# Sequence edits in a minibinder against an Actinoplanes SAF domain-containing protein

The binder covers an exposed β-strand of the SAF domain-containing protein from Actinoplanes, together with a short helix on one side and a largely hydrophobic sheet surface on the other. The starting design, a 68-residue minibinder, pairs its first strand with the exposed strand and lays its second helix across the sheet.

Target sequence: MPSGTVGVPIRLADPTALSLVKPGNRVDLLRLDDKGATTPVAAAALVLTVTGASDPTTGGLLLALPPAEAERAVVTSDHGFAILIRPG

Starting binder sequence: ESPKEIFKKKFKKLSKKQQKRARKIIKSLRKYARKNGIRQFLVSIWAEKNGEEPLDMFYFDDDEEELQ

Predicted complex (target, then binder):
């Protein structure tokens, strides 16, 4: 785990996305509001683990985030998040 | 099946309200990607808690459309 980061679980109930993301990939996390605007929460976060690819109710990612990004990522959002999977 | 084809199928099943919201989200994400130098990316959007159906999608922003 990169120095100065914490592991943050992000639920991802999309089997197609779970099949495309691998440990070592980088993802950006953005919070959505009720009007479709996006606010960046994390940039190029390292994917530590991909879980539950065969069961969407348990599917998710474990991301390594600096504490400030982690703090924003654990704030609940009634409108959800978007995850951008960087190439690579 | 390409991520664009998957998105088109999911998008067509959305209500009109959800489609309008999805277009705004995608427009905002494209702007973010360009600002950060990301030419190709996949998107997954997690469902809202407020009673709207989940919107799980993939989208490519293909700035190199002629070089496929």
């Amino acid at each position: 785990m990169p120095s100065g980061t914490v592991g943050v679980p992000i639920r991802l109930a999309d089997p197609t996305a779970l099949s495309l993301v691998k440990p070592g990939n980088r993802v950006d996390l953005l919070r959505l509001d009720d009007k479709g605007a996006t606010t960046p929460v994390a940039a190029a976060a390292l994917v530590l683990t991909v879980t539950g690819a065969s069961d969407p109710t348990t599917g998710g990612l474990l991301l390594a985030l600096p504490p400030a990004e982690a703090e924003r990522a654990v704030v609940t959002s009634d409108h959800g998040f978007a995850i951008l999977i960087r190439p690579g | 099946e390409s991520p664009k084809e998957i998105f088109k199928k999911k998008f067509k099943k959305l209500s009109k309200k959800q489609q309008k919201r999805a277009r705004k989200i995608i427009k905002s994400l494209r702007k973010y990607a360009r600002k950060n130098g990301i030419r190709q990316f996949l998107v997954s959007i997690w469902a809202e808690k407020n009673g709207e159906e989940p919107l799980d999608m993939f989208y490519f922003d293909d700035d190199e459309e002629e070089l496929q």

All structures and binding changes are computed predictions, not measurements. Each variant is made from, and compared with, the best design so far, called the reference. Edits always refer to the binder.

(1) Think of R39E/W46H as a predicted upgrade to binding. In the binder's first strand, Trp46 lies against target Arg11 and Ala13; the smaller histidine instead rests on target Phe81, keeping the backbone hydrogen bond to it. Binder Glu48 gains a backbone bond to target His79, suggesting longer strand pairing. Loop position 39 has no steady contact either way. Both edits are carried forward.

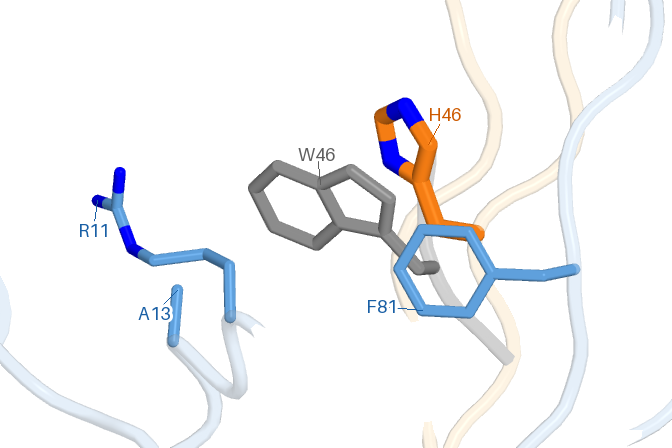
W46H beside target Arg11, Ala13 and Phe81, with the old side chain gray, the new one orange and target residues blue. Dashes in these pictures mark polar contacts in a single prediction; only those that persist from model to model count as bonds in the text.

(2) Put simply, I25V/I45Y is predicted to make the binder stick less tightly. Valine in the second helix retains the contacts with target Leu32 and Gly36, and the strand tyrosine adds packing on target Leu32 and Ala82. However, the backbone bond to target His79 disappears, so the added bulk may disturb the pairing. The reference stands.

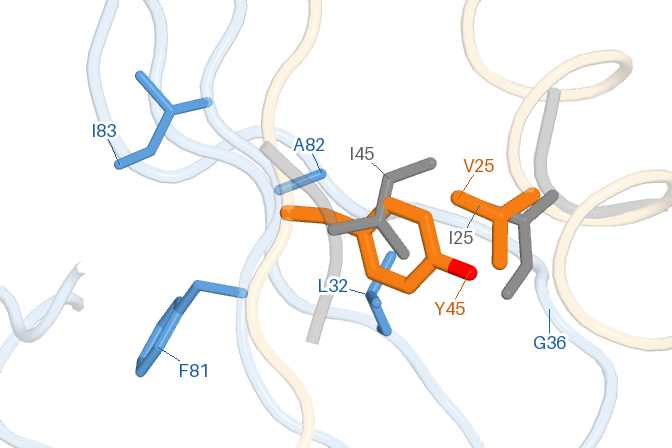
I25V/I45Y near target Leu32, Gly36 and Ala82.

(3) On this prediction, S28F/E48D would make binding weaker. Binder Ser28, in the second helix, hydrogen-bonds to the backbone and side chain of target Thr38, whereas phenylalanine can only lean on it. In the binder's loop, Asp48 loses hold of target His79. Either loss could matter, and neither edit is kept.

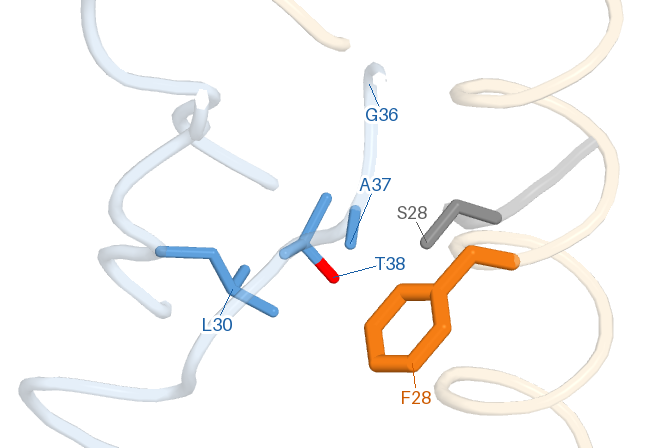
S28F near target Leu30, Gly36 and Thr38.

(4) F41Y/V43L/F58P/D62E amounts to a predicted downgrade. Binder Tyr41 still meets target Leu84, but Leu43 loses valine's packing along target Ala82 to Leu84. In the binder's second strand, Pro58 touches target Leu20 in place of Asp14 and Thr16, while loop position 62 still lacks a stable partner. No single cause is isolated, and all four edits are dropped.

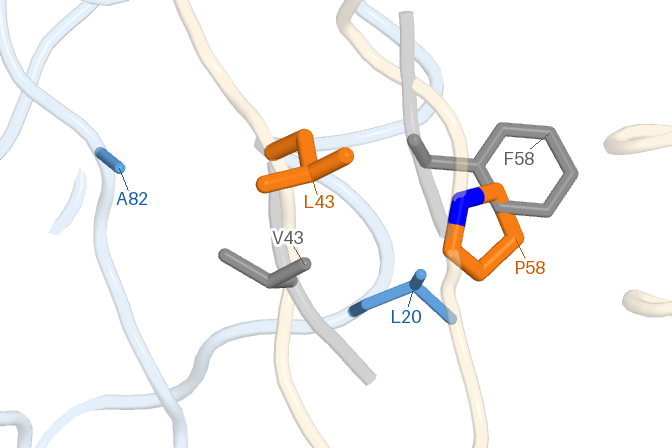
F58P/V43L near target Leu20 and Ala82, with the old binder laid onto the new pose.

(5) Put simply, F41Y/H46S is expected to loosen the binder's hold. Either aromatic ring at binder position 41 covers target Leu84. Binder Ser46 preserves the backbone bond to target Phe81 but lacks histidine's packing against it, which suggests that serine is too small here. The reference is unchanged.

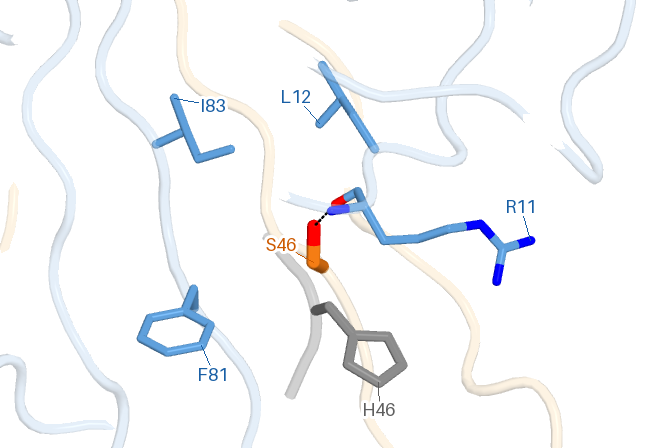
H46S among target Arg11, Leu12, Phe81 and Ile83.

(6) On this prediction, Q40G/E48R would strengthen binding. Both loop positions behave as before: binder Gly40 only grazes target Pro87, and binder Arg48 keeps the backbone bond and packing with target His79. The benefit may be indirect, since binder Ser44 gains a hydrogen bond to target Asp14 and binder His46 reaches target Leu12. This variant becomes the reference.

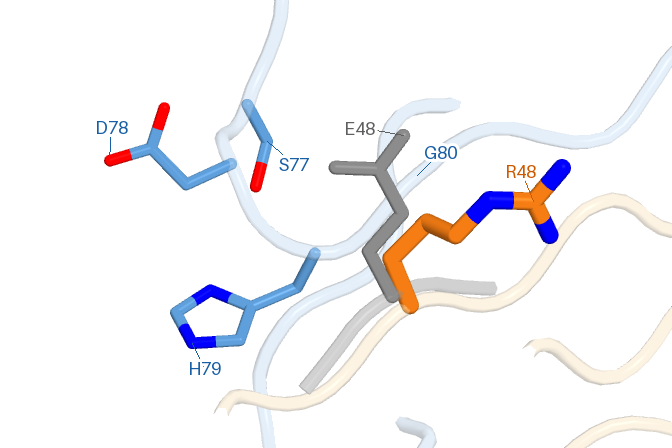
E48R beside target Asp78, His79 and Gly80.

(7) Think of P3V/I25T as a large downgrade to predicted binding. Val3, in the binder's first helix, gains packing on target Leu20. Binder Thr25 still contacts target Leu32 and Gly36 and adds a hydrogen bond to the latter's backbone. These gains do not explain the drop, though packing lost elsewhere, on target Phe81 and His79, may contribute. Both edits are discarded.

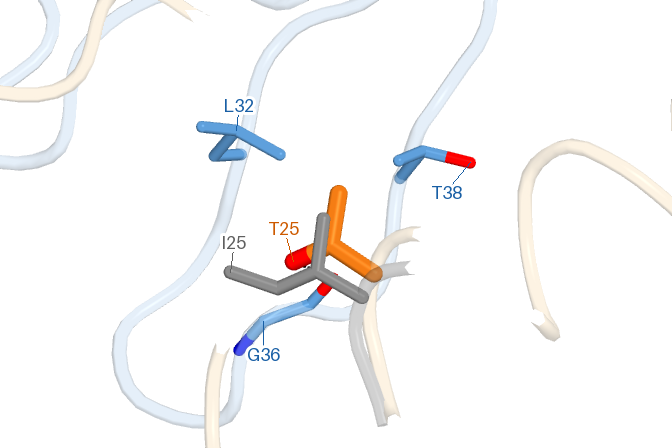
I25T near target Leu32, Gly36 and Thr38.

(8) Put simply, K24R/F58P leaves the modelled binder sticking about as before. Arg24, in the binder's second helix, turns a glancing contact into a hydrogen bond with the backbone of target Lys35. Binder Pro58 keeps target Thr16 but trades the ring's contacts with Ala17 and Leu20 for Asp14. Gains and losses may cancel, and the reference stays.

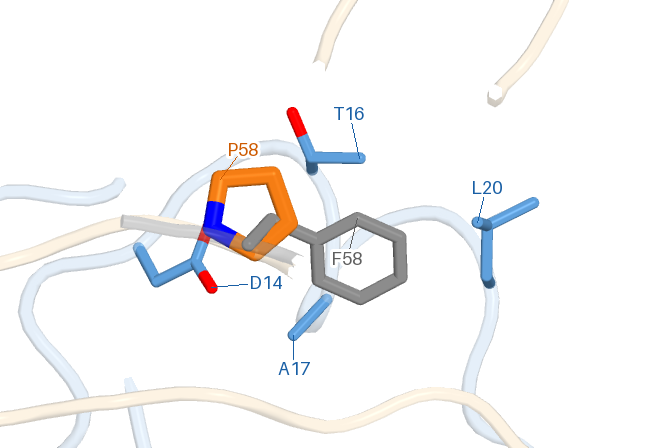
F58P near target Asp14, Thr16, Ala17 and Leu20.

(9) On this prediction, I38K/R48L would make binding much weaker. Lysine in the binder's loop forms a salt bridge with target Asp28 but gives up isoleucine's packing on target Leu84 and Arg86. Binder Leu48 loses the backbone bond and packing with target His79. The new charge pair apparently cannot compensate, and neither edit is retained.

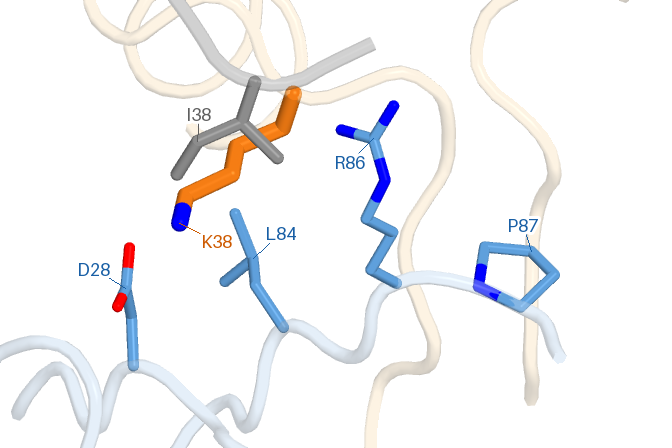
I38K among target Asp28, Leu84 and Arg86.

(10) L42P/F58P is a predicted downgrade. Binder Pro42 retains leucine's contacts with target Leu20 and Ile85, including a backbone bond to Ile85, while binder Pro58 again leaves target Ala17 and Leu20. Proline lacks an amide hydrogen and generally suits strands poorly, so one in each strand may be more than the binder accommodates. The reference stands.

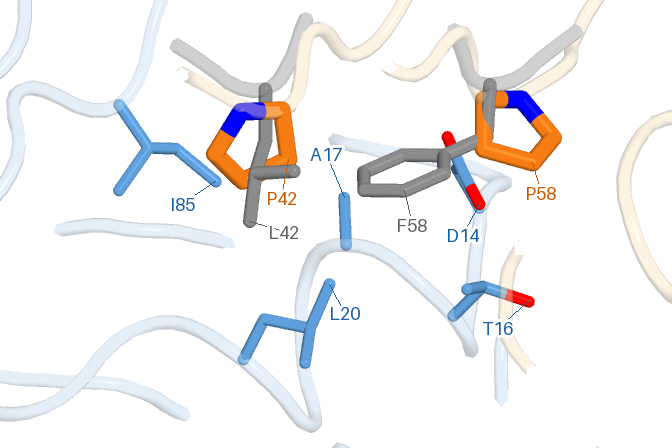
L42P/F58P near target Thr16, Ala17, Leu20 and Ile85.

(11) Put simply, L29Y/M57T is predicted to make the binder stick far less tightly. In the reference, binder Leu29 fits against target Leu30, Thr38 and Ala82, while binder Met57 only brushes target Asp14. Tyrosine may crowd the space beneath the helix, but the variant cannot be placed reliably, so its contacts are unknown. It is set aside.

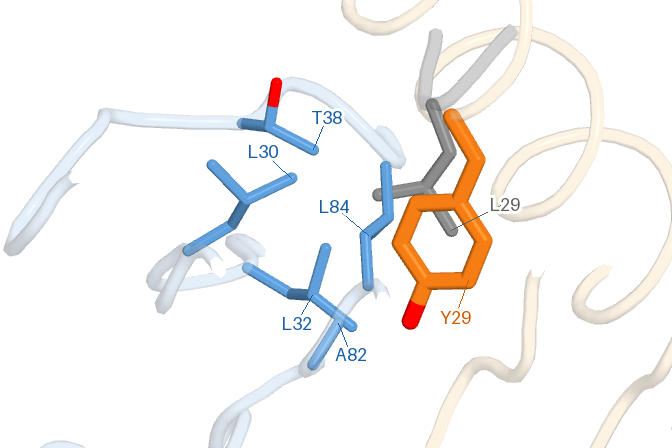
L29Y with target Leu30, Thr38, Ala82 and Leu84.

(12) On this prediction, S28Q/Y32S would weaken binding sharply. The edits replace two helix anchors: binder Ser28, bonded to target Thr38, and binder Tyr32, which hydrogen-bonds to target Asp28 and covers target Leu30, Pro40 and Leu84. Serine presumably cannot span that patch, although no dependable binding geometry emerges to show this. Neither edit is kept.

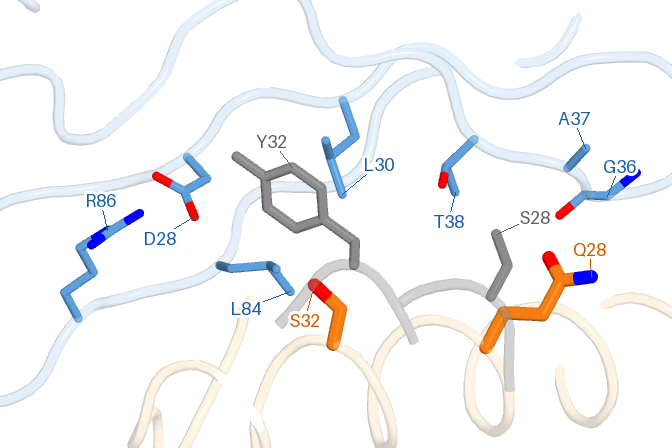
Y32S/S28Q with target Asp28, Leu30, Thr38 and Leu84.

(13) Think of L29S/V43L/S44I/F58M as a predicted upgrade. Binder Ile44 exchanges serine's hydrogen bond to target Asp14 for packing on target Leu12, Ala17 and Ile85, keeping the backbone bond to Ile83. Binder Met58 covers the same target helix residues as phenylalanine. Binder Ser29 loses most of leucine's packing, and binder Leu43 holds target Leu84 but not Ile83. Filling the hydrophobic patch with isoleucine is a plausible benefit, but it is not tested alone. All four edits are carried forward.

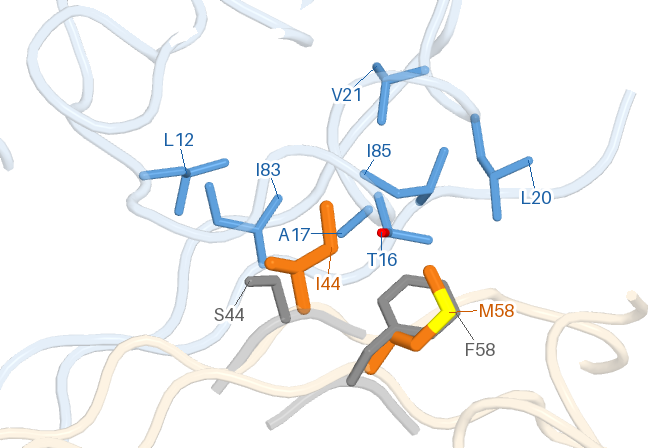
S44I/F58M among target Leu12, Thr16, Ala17, Leu20 and Ile85.

(14) Put simply, F41Y/H46S/A47M/K49T makes the modelled binder hold less tightly. Binder Ser46 loses packing on target Leu12 and Phe81, and binder Thr49 loses lysine's contact with target His79. Binder Tyr41 stays on target Leu84, and binder Met47 remains marginal. As in variant 5, serine may be too small, but both variants also contain F41Y. The reference stays.

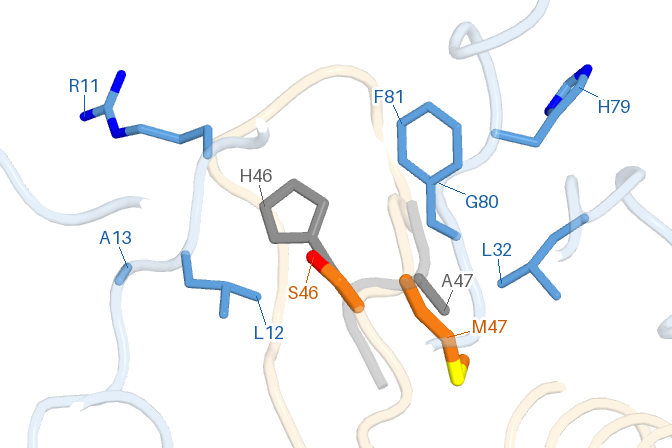
H46S/A47M near target Leu12, Leu32, His79 and Phe81.

(15) On this prediction, K24R/A47M would make binding weaker. Binder Arg24 stays against target Gly36 and adds a bond to the backbone of Lys35. Methionine at strand position 47 gains no packing over alanine, and nearby binder Lys49 leaves target His79. These contacts give no clear cause, and both edits are dropped.

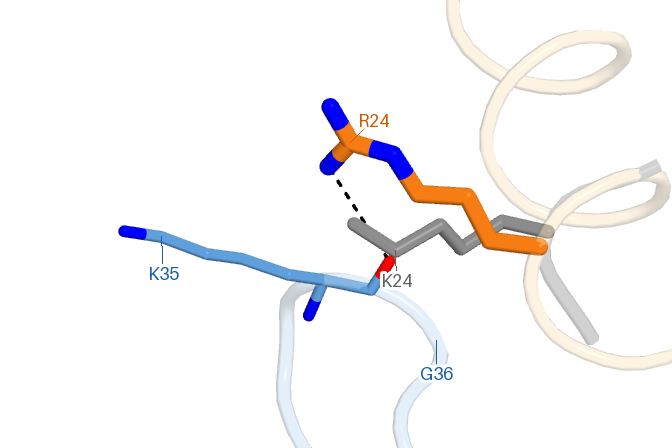
K24R beside target Lys35 and Gly36.

(16) Think of L42K/A47G as roughly neutral for predicted binding. Binder Lys42 keeps the backbone bond and packing with target Ile85, probably using its aliphatic stem for the latter. It loses target Leu20, which binder Phe60 now contacts. Binder Gly47 is as peripheral as alanine. The reference is unchanged.

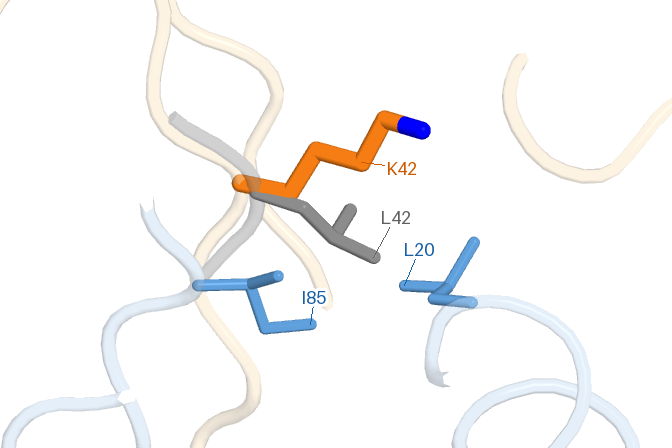
L42K near target Leu20 and Ile85.

(17) Put simply, K24R/P54I is expected to make the binder stick less tightly. This time binder Arg24 only skims target Lys35 and Gly36, losing lysine's packing. Binder loop position 54 has no lasting target contact before or after, so any effect of removing proline may act through the binder's own shape. Neither edit is retained.

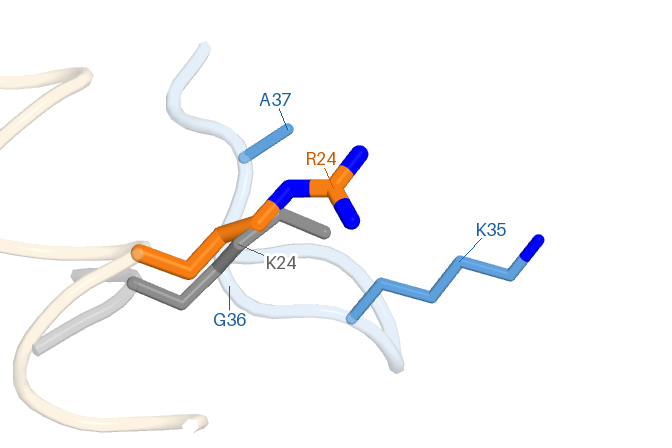
K24R near target Lys35, Gly36 and Ala37.

(18) On this prediction, S28M/E39A/L43I/R48Y would make binding far weaker. Binder Tyr48 keeps the backbone bond to target His79 and adds contacts along target Ser77 to Gly80. However, binder Met28 forfeits both hydrogen bonds to target Thr38, and binder Ile43 draws away from target Leu84. Binder Ala39 remains peripheral. The losses appear to outweigh the added contacts, and the reference stands.

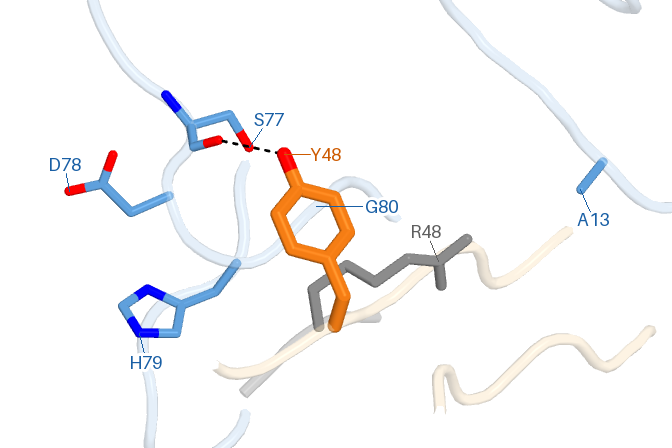
R48Y beside target Ser77, Asp78, His79 and Gly80.

(19) H46D/R48E is a large predicted downgrade. Binder Asp46 keeps its backbone bond to target Phe81 but loses packing on that residue and Leu12. Binder Glu48 still hydrogen-bonds to target His79, though no longer backbone to backbone. Glutamate also occupies this position in early references, so aspartate or the pair of acids may be responsible. Both edits are discarded.

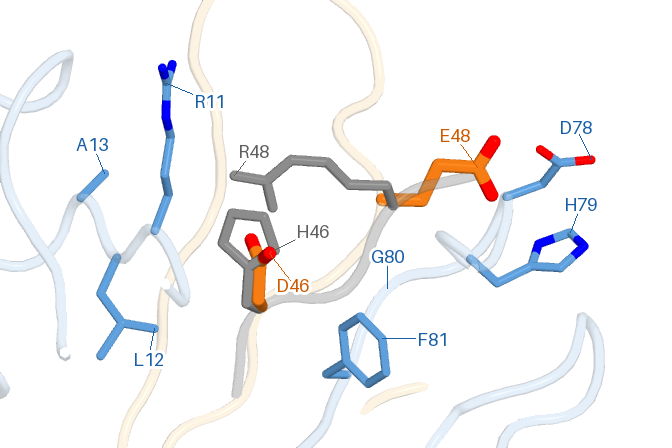
H46D/R48E near target Leu12, Asp78, His79 and Phe81.

The best design is variant 13, which is predicted to bind far better than the start and has a confidently modelled interface. It carries L29S/R39E/Q40G/V43L/S44I/W46H/E48R/F58M.

Final binder sequence: ESPKEIFKKKFKKLSKKQQKRARKIIKSSRKYARKNGIEGFLLIIHARKNGEEPLDMMYFDDDEEELQ

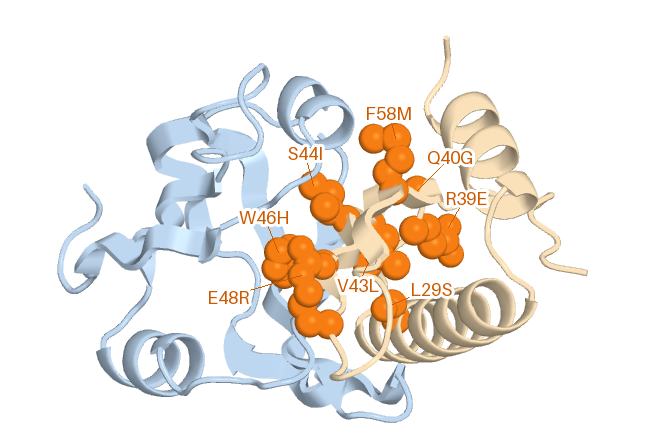
The final complex, with the target pale blue, the binder pale orange and side chains that differ from the start as orange spheres.

The predictions favor a binder whose positions 42, 44, 46 and 48 pair backbone to backbone with target Ile85, Ile83, Phe81 and His79. Along this stretch they accept leucine or lysine at 42 and favor designs with a hydrophobic side chain at 44, histidine at 46 and arginine at 48. On the binder's second helix they favor isoleucine at 25, a small hydroxyl side chain at 28 for target Thr38, and tyrosine at 32 for target Asp28 and its nonpolar neighbors. Binder Ile38 and Phe41 cover target Leu84, while methionine or phenylalanine at 58 covers the target's helix.

The predictions disfavor variants with larger residues at binder positions 28, 29 or 45, serine or aspartate at 46, lysine at 38, or prolines in both strands. Because every variant combines edits, these individual preferences remain inferences.